The binder covers a stretch of β-strands and adjoining loops on a YbjN domain-containing protein from Rhodobacterales, a surface that mixes charged and hydrophobic side chains. Every structure and outcome here is a computed prediction, not checked by experiment.

The target sequence is: MFLKWSLLALLVSAPAFAQEMTPKAEYSPQMVALEAALDRQGTVDRGWRAHGEPVLYGALSAVTHIVHYRAYFEDCAAQTDCQRVDFLAKYDAASYTKDPDRLELFMAEHPGARVAYHVSEPVMIVQMSASLDPALSKKDIRQIVTSWSALLYDVNNDLYLPNITSN

The binder, a nanobody numbered sequentially along its chain, starts as: QVQLVESGGGLVQAGGSLRLSCAASGITSGVVDFAWYRQDPGKQRALVARIDIFDDLFYDDSVKGRFTISRDNAKNTVHLQMNSLKPEDTAVYYCNALDALSGRDYWGQGTQVTVSS

Backbone model:
Amino acid sequence: MFLKWSLLALLVSAPAFAQEMTPKAEYSPQMVALEAALDRQGTVDRGWRAHGEPVLYGALSAVTHIVHYRAYFEDCAAQTDCQRVDFLAKYDAASYTKDPDRLELFMAEHPGARVAYHVSEPVMIVQMSASLDPALSKKDIRQIVTSWSALLYDVNNDLYLPNITSN
Amino acid sequence: QVQLVESGGGLVQAGGSLRLSCAASGITSGVVDFAWYRQDPGKQRALVARIDIFDDLFYDDSVKGRFTISRDNAKNTVHLQMNSLKPEDTAVYYCNALDALSGRDYWGQGTQVTVSS
Repeated sequence: MFLKWSLLALLVSAPAFAQEMTPKAEYSPQMVALEAALDRQGTVDRGWRAHGEPVLYGALSAVTHIVHYRAYFEDCAAQTDCQRVDFLAKYDAASYTKDPDRLELFMAEHPGARVAYHVSEPVMIVQMSASLDPALSKKDIRQIVTSWSALLYDVNNDLYLPNITSN
Repeated sequence: QVQLVESGGGLVQAGGSLRLSCAASGITSGVVDFAWYRQDPGKQRALVARIDIFDDLFYDDSVKGRFTISRDNAKNTVHLQMNSLKPEDTAVYYCNALDALSGRDYWGQGTQVTVSS
């Protein structure tokens, strides 16, 4: 009696693999707050990388330019509780200063940011990383977005060659 | 102590498929491009495919439409799906990770791909 039931129980356990197909799209409260703050500053759309990692595709007005950027969520528990965000924007290197003294001064004014030239492509990369610790308030999250927006504005105000040669 | 470990190489008949995988560990930079290179005997390594930090893709013309590069950032892995393989695809394939800001390159040990006619 139990041997036949045990074999059937093994077959019934096959549906258990379906429980590992839980939804991957739920944002944590910090991620929702970040998205909302970005949406107030410009446009933002949800996306997913090839293996289900969450990403935001954003655009902000910076001086006279629309800057497209990506916010990559990192250190994610089951893709729904991400502990860090990496903001990245890509620029045509030919249009921006390569003066190491100006770049050094710029980065000193923007702690936590990195501006660097790609070693093999004609691009300049602007990066800012921020914690999404669950203890952060909505105000703390808005400050992250304010810092990112200010960084993008200052890249175009202070590093874009036409803007630094005019005044 | 960055390590890149390739897997998935081997012997396959022409028209077949292989999936190369590269597991990366010890990378602390958040700005990494991944690539696959090939090396023929007596030649320098040649770029086959790249995926940058923005998921923008590059393919050598000889592999376009047949090979697909992808990355899984949660696992720090990169893949090369190789379809419609030809004997001229025979080479040692190397995984490369480039810290796009510092210029530090990291390389795997290579995996042999052999395509028989």

Each mutant is compared with the baseline, the best design up to that point.

## L98H+R104E

Would L98H+R104E be expected to raise or lower binding? Lower it, most likely. The binder's L98, in CDR3, rests against the target's H118 and V119, while its R104 has no lasting contact. The mutant cannot be placed confidently on the target. Losing leucine's hydrophobic contact may matter, but either mutation could be responsible.

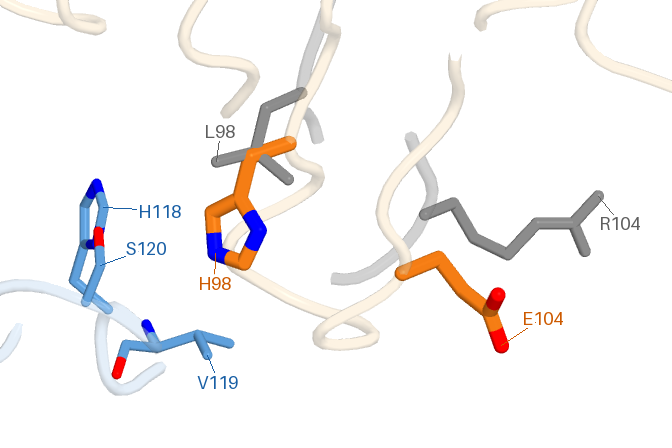
L98H+R104E near target H118, V119 and S120, with old side chains gray, new ones orange and target residues blue. In every panel, a dashed line is a polar contact in that particular model; some don't hold up in repeat predictions, and the text doesn't count them.

## A100V

Would the A100V mutant bind better or worse than the baseline? Worse, the prediction says. A100, also in CDR3, sits against the target's H118. Branched valine may fit awkwardly here, though with no reliable model of the complex that is a guess.

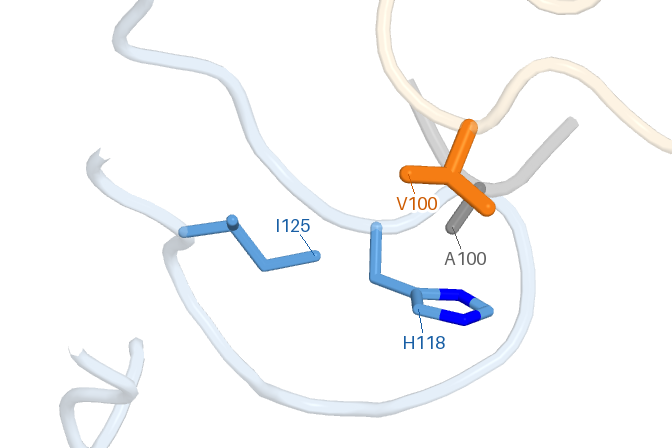
A100V with target H118 and I125.

## A100V+L101W

Is A100V+L101W neutral for binding? No, it's predicted to be beneficial. In CDR3, L101 touches the target's R114 and A116; W101 keeps both and adds V115, I125 and Q127. V100 only grazes A116, Y117, H118 and I125. Since A100V alone fared worse, tryptophan's broad ring probably supplies the gain by covering more of the strands. Both mutations enter the baseline.

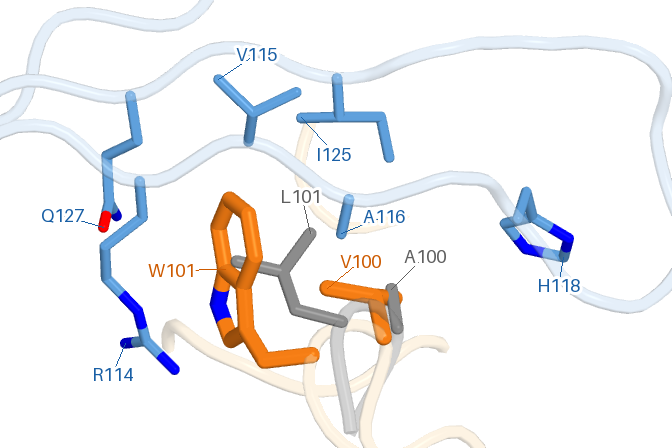
A100V+L101W with target R114, V115, A116, H118, I125 and Q127.

## D56W+W101D

Does D56W+W101D gain or lose affinity? It loses a great deal of predicted affinity. The binder's D56, in CDR2, forms salt bridges with the target's R70 and K90. This mutant removes that charge and also swaps the W101 ring for a small acid. No convincing complex emerges, and the two effects cannot be separated.

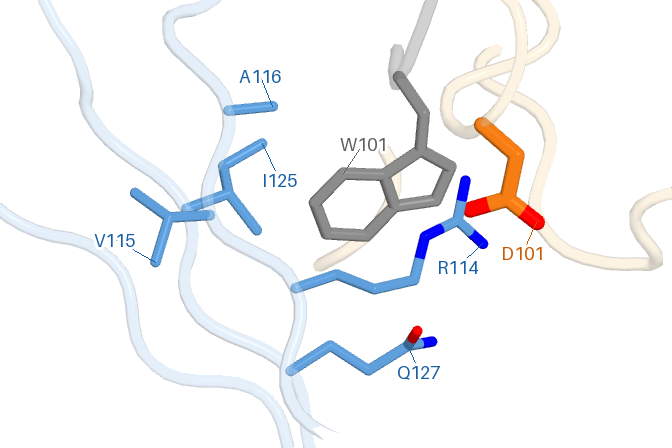
W101D, laid onto the baseline's pose, with target R114, V115, A116, I125 and Q127.

## D56N

Is D56N predicted to raise or lower binding? Most likely lower it, and sharply. Asparagine is nearly aspartate's shape but is neutral, so it cannot form salt bridges with the target's R70 and K90. The binder's placement becomes uncertain, suggesting that the charge itself matters.

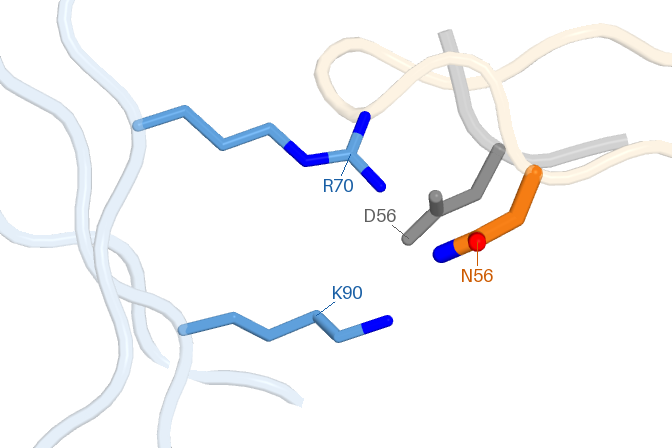
D56N with target R70 and K90.

## D55S

Would D55S bind better or worse? Much worse, in the model. The neighboring CDR2 aspartate, D55, pairs with the target's R49. Serine is shorter and uncharged, and the mutant has no dependable binding position, plausibly because that salt bridge helps hold the loop down.

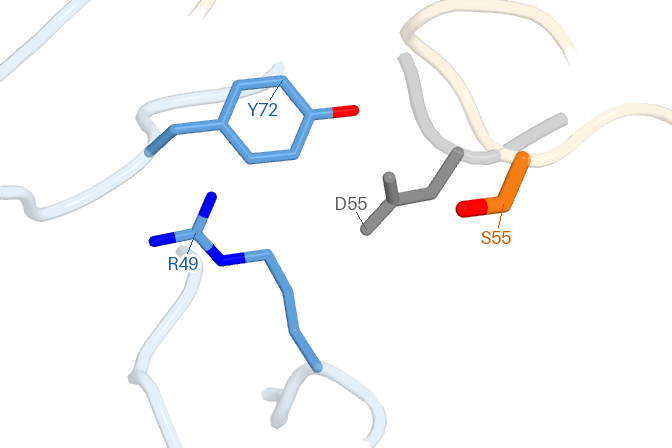
D55S with target R49 and Y72.

## F54Y+D55R

Is F54Y+D55R a neutral change? No, it's predicted to be severely detrimental. F54, in CDR2, lies against the target's R70, L88, A89, K90 and I125, and makes backbone hydrogen bonds with R70 and Y72. Tyrosine adds a hydroxyl to this snug site, while arginine at 55 brings a positive charge where the target has R49. The complex is unresolved, and F54Y cannot be judged separately.

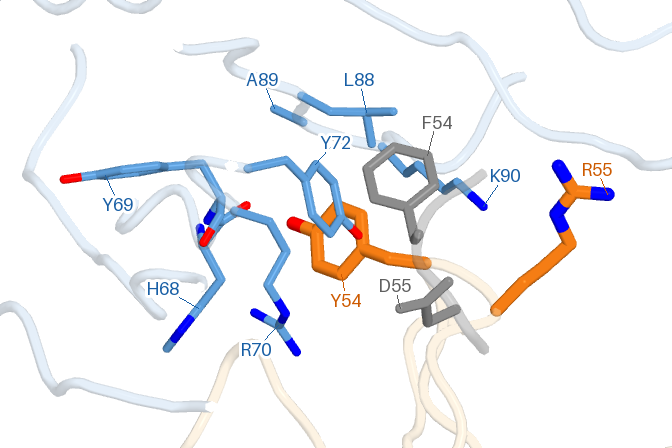
F54Y+D55R with target residues including R70, Y72, L88, A89 and K90.

## D56I

Does D56I gain or lose affinity? The computed loss is large. Isoleucine offers only hydrocarbon to the charged tips of the target's R70 and K90, and no trustworthy pose results. As with asparagine, the missing charge is the likely cause.

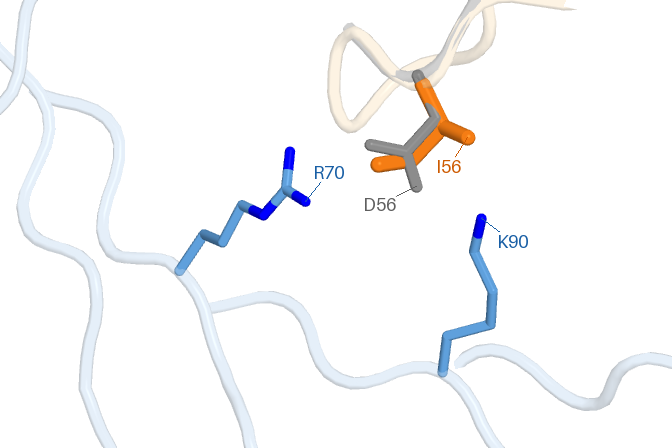
D56I, laid onto the baseline's pose, with target R70 and K90.

## I53W

Is I53W expected to raise or lower binding? Lower it, most likely. I53, in CDR2, nestles against the target's L88 and I125. Tryptophan is also hydrophobic but much bulkier, and may not fit, though the modelled complex is too uncertain to show a clash.

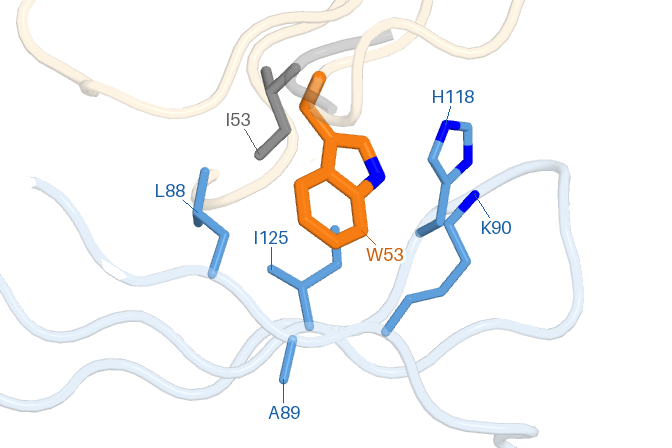
I53W with target L88, A89, K90, H118 and I125.

## D52E

Would D52E bind better or worse than the baseline? It's predicted to be worse. D52, in CDR2, forms a salt bridge with the target's K90 and lies near its negatively charged E121. Glutamate keeps the charge, yet the pose becomes doubtful. Its extra carbon may carry the acid away from K90 or toward E121.

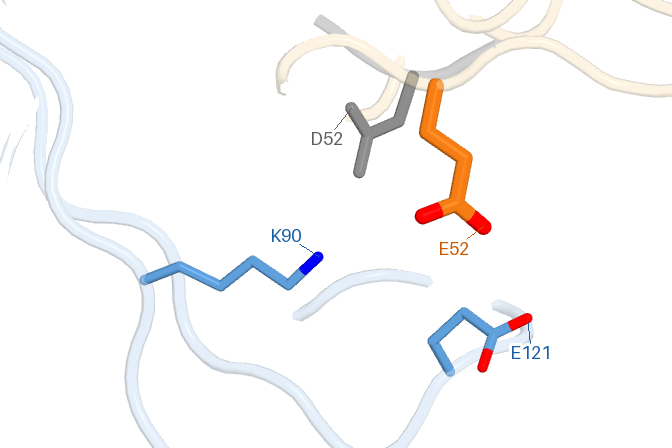
D52E with target K90 and E121.

## D55N+L98P

Is D55N+L98P neutral? No, the model finds it detrimental. Asparagine gives up the salt bridge to the target's R49, and proline replaces the leucine touching its V119 while constraining the CDR3 backbone. Either could explain why the binder finds no clear placement.

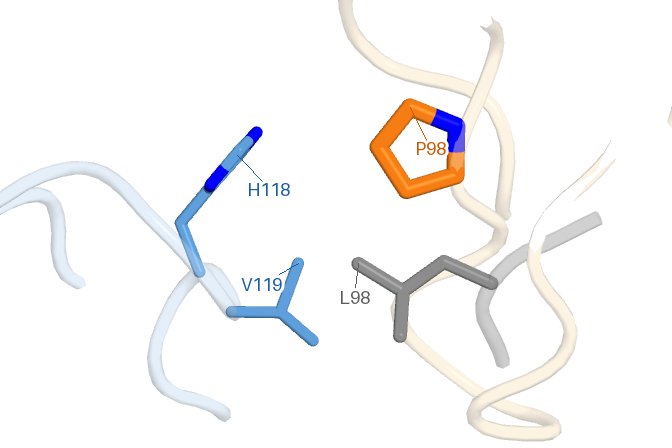
L98P with target H118 and V119.

## D55K+D56L

Does D55K+D56L gain or lose affinity? It loses heavily in the prediction. Both aspartates go, taking the salt bridges to the target's R49, R70 and K90, and lysine brings a positive charge to an already positive patch. No credible pose remains.

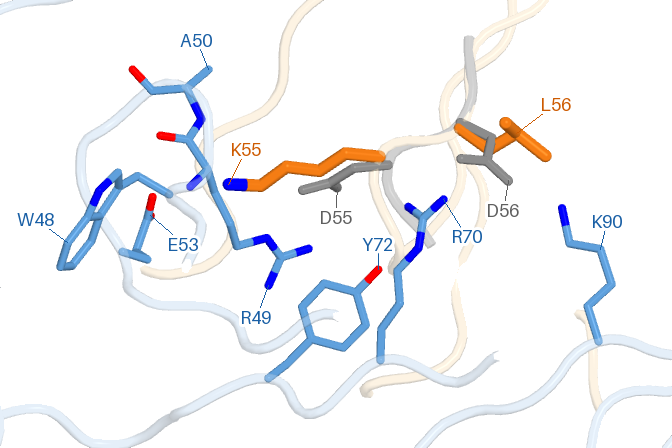
D55K+D56L, laid onto the baseline's pose, with target residues including R49, R70 and K90.

## D56L

Would D56L by itself be expected to raise or lower binding? Most likely lower it, by a lot. Even with D55 intact, the binder is not reliably placed. Leucine, like the other replacements at 56, cannot balance the charges of the target's R70 and K90.

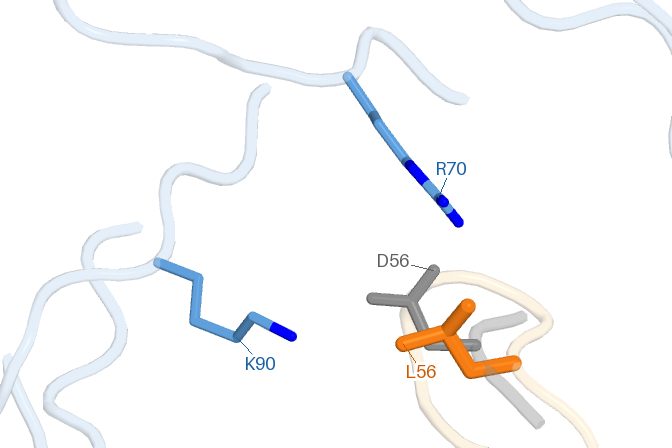
D56L with target R70 and K90.

## V31N

Would V31N bind better or worse? Far better, according to the prediction. In the baseline, CDR1's V31 only brushes the target's R114. Asparagine is similar in size, but its amide oxygen can accept a hydrogen bond from arginine, and N31 does bond to R114. That probably drives the gain, although one bond may not explain its size. V31N joins the baseline.

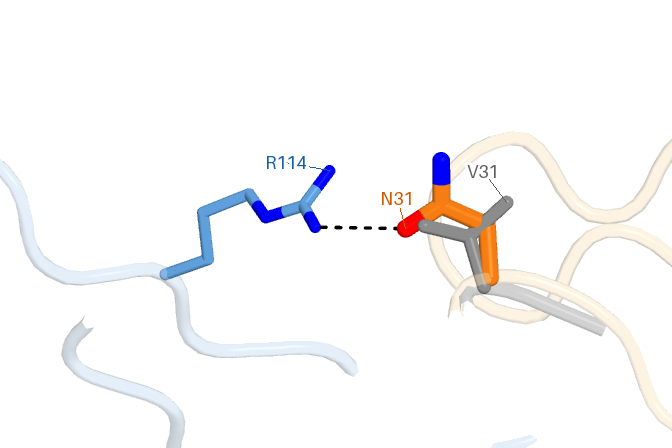
V31N with target R114.

## D55L+L98E

Is D55L+L98E a neutral change? No, it's expected to be highly detrimental. A hydrophobic residue replaces the partner of the target's R49, and an acid replaces the leucine against its V119. Both look like chemical mismatches, and the uncertain complex cannot tell us which costs more.

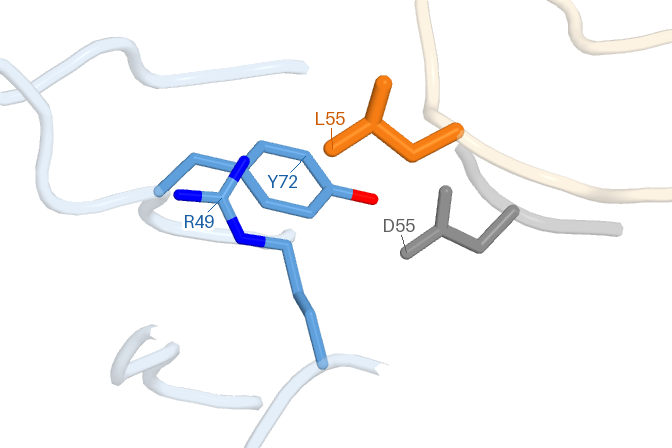
D55L with target R49 and Y72.

## F58K

Does F58K gain or lose affinity? It gains predicted affinity. F58, in CDR2, makes no consistent contact with the target. The long, positive K58 reaches the target's E121, which already pairs with the binder's R50, and this added salt bridge is the likely benefit. F58K is carried into the baseline.

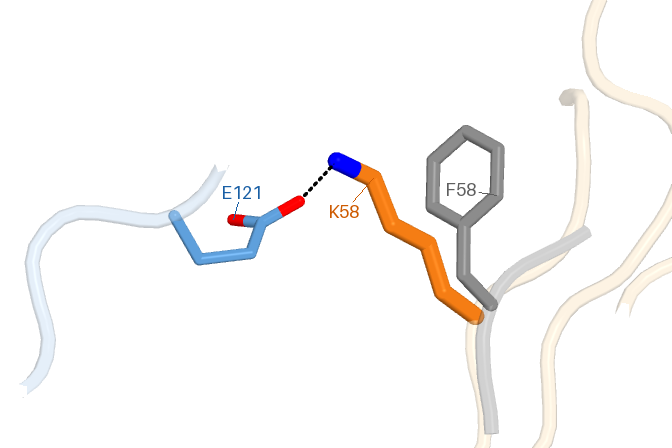
F58K with target E121.

## D55S on the updated baseline

With N31 and K58 present, is D55S predicted to raise or lower binding? Lower it, most likely. This time a pose holds, but S55 only skims the target's R49 and R70. The binder's framework R71 is no longer close to R49, which should ease a repulsion, yet that apparently does not repay the lost salt bridge. D55 stays.

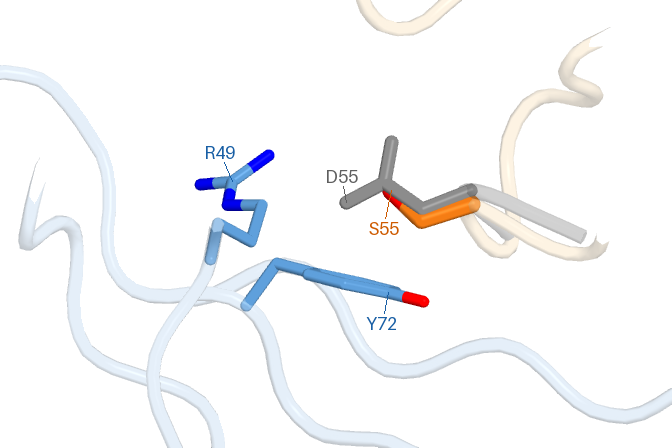
D55S with target R49 and Y72.

## What this target wants

The best design overall is V31N+F58K+A100V+L101W. It has a confidently modelled interface and is predicted to bind far better than the starting nanobody.

Its sequence is: QVQLVESGGGLVQAGGSLRLSCAASGITSGNVDFAWYRQDPGKQRALVARIDIFDDLKYDDSVKGRFTISRDNAKNTVHLQMNSLKPEDTAVYYCNALDVWSGRDYWGQGTQVTVSS

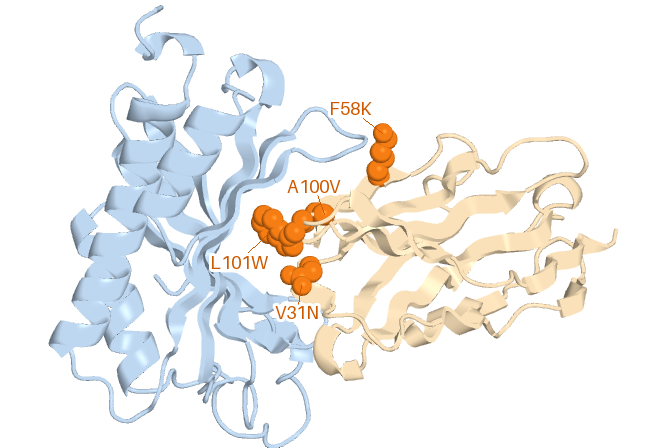
The final complex, with the target pale blue, the binder pale orange and side chains that differ from the start as orange spheres.

The predictions favor an acidic CDR2 facing the target's positive patch: D52 for K90, D55 for R49, and D56 for R70 and K90. Between these acids, the binder's I53 and F54 cover the target's L88 and I125. The target's E121 suits positive partners, here R50 and K58.

Elsewhere they favor a large aromatic at binder position 101, tested alongside V100, to lie across the target's R114 to A116, I125 and Q127. Position 31 does well with a small hydrogen-bonding side chain for R114. The binder's D33, bonded to the target's H118, was never varied, and L98, against V119, was changed only in pairs that fared worse.

Above all, the predictions argue against removing the negative charge at binder position 55 or 56. They also disfavor lengthening D52, enlarging I53 to tryptophan and introducing V100 without W101.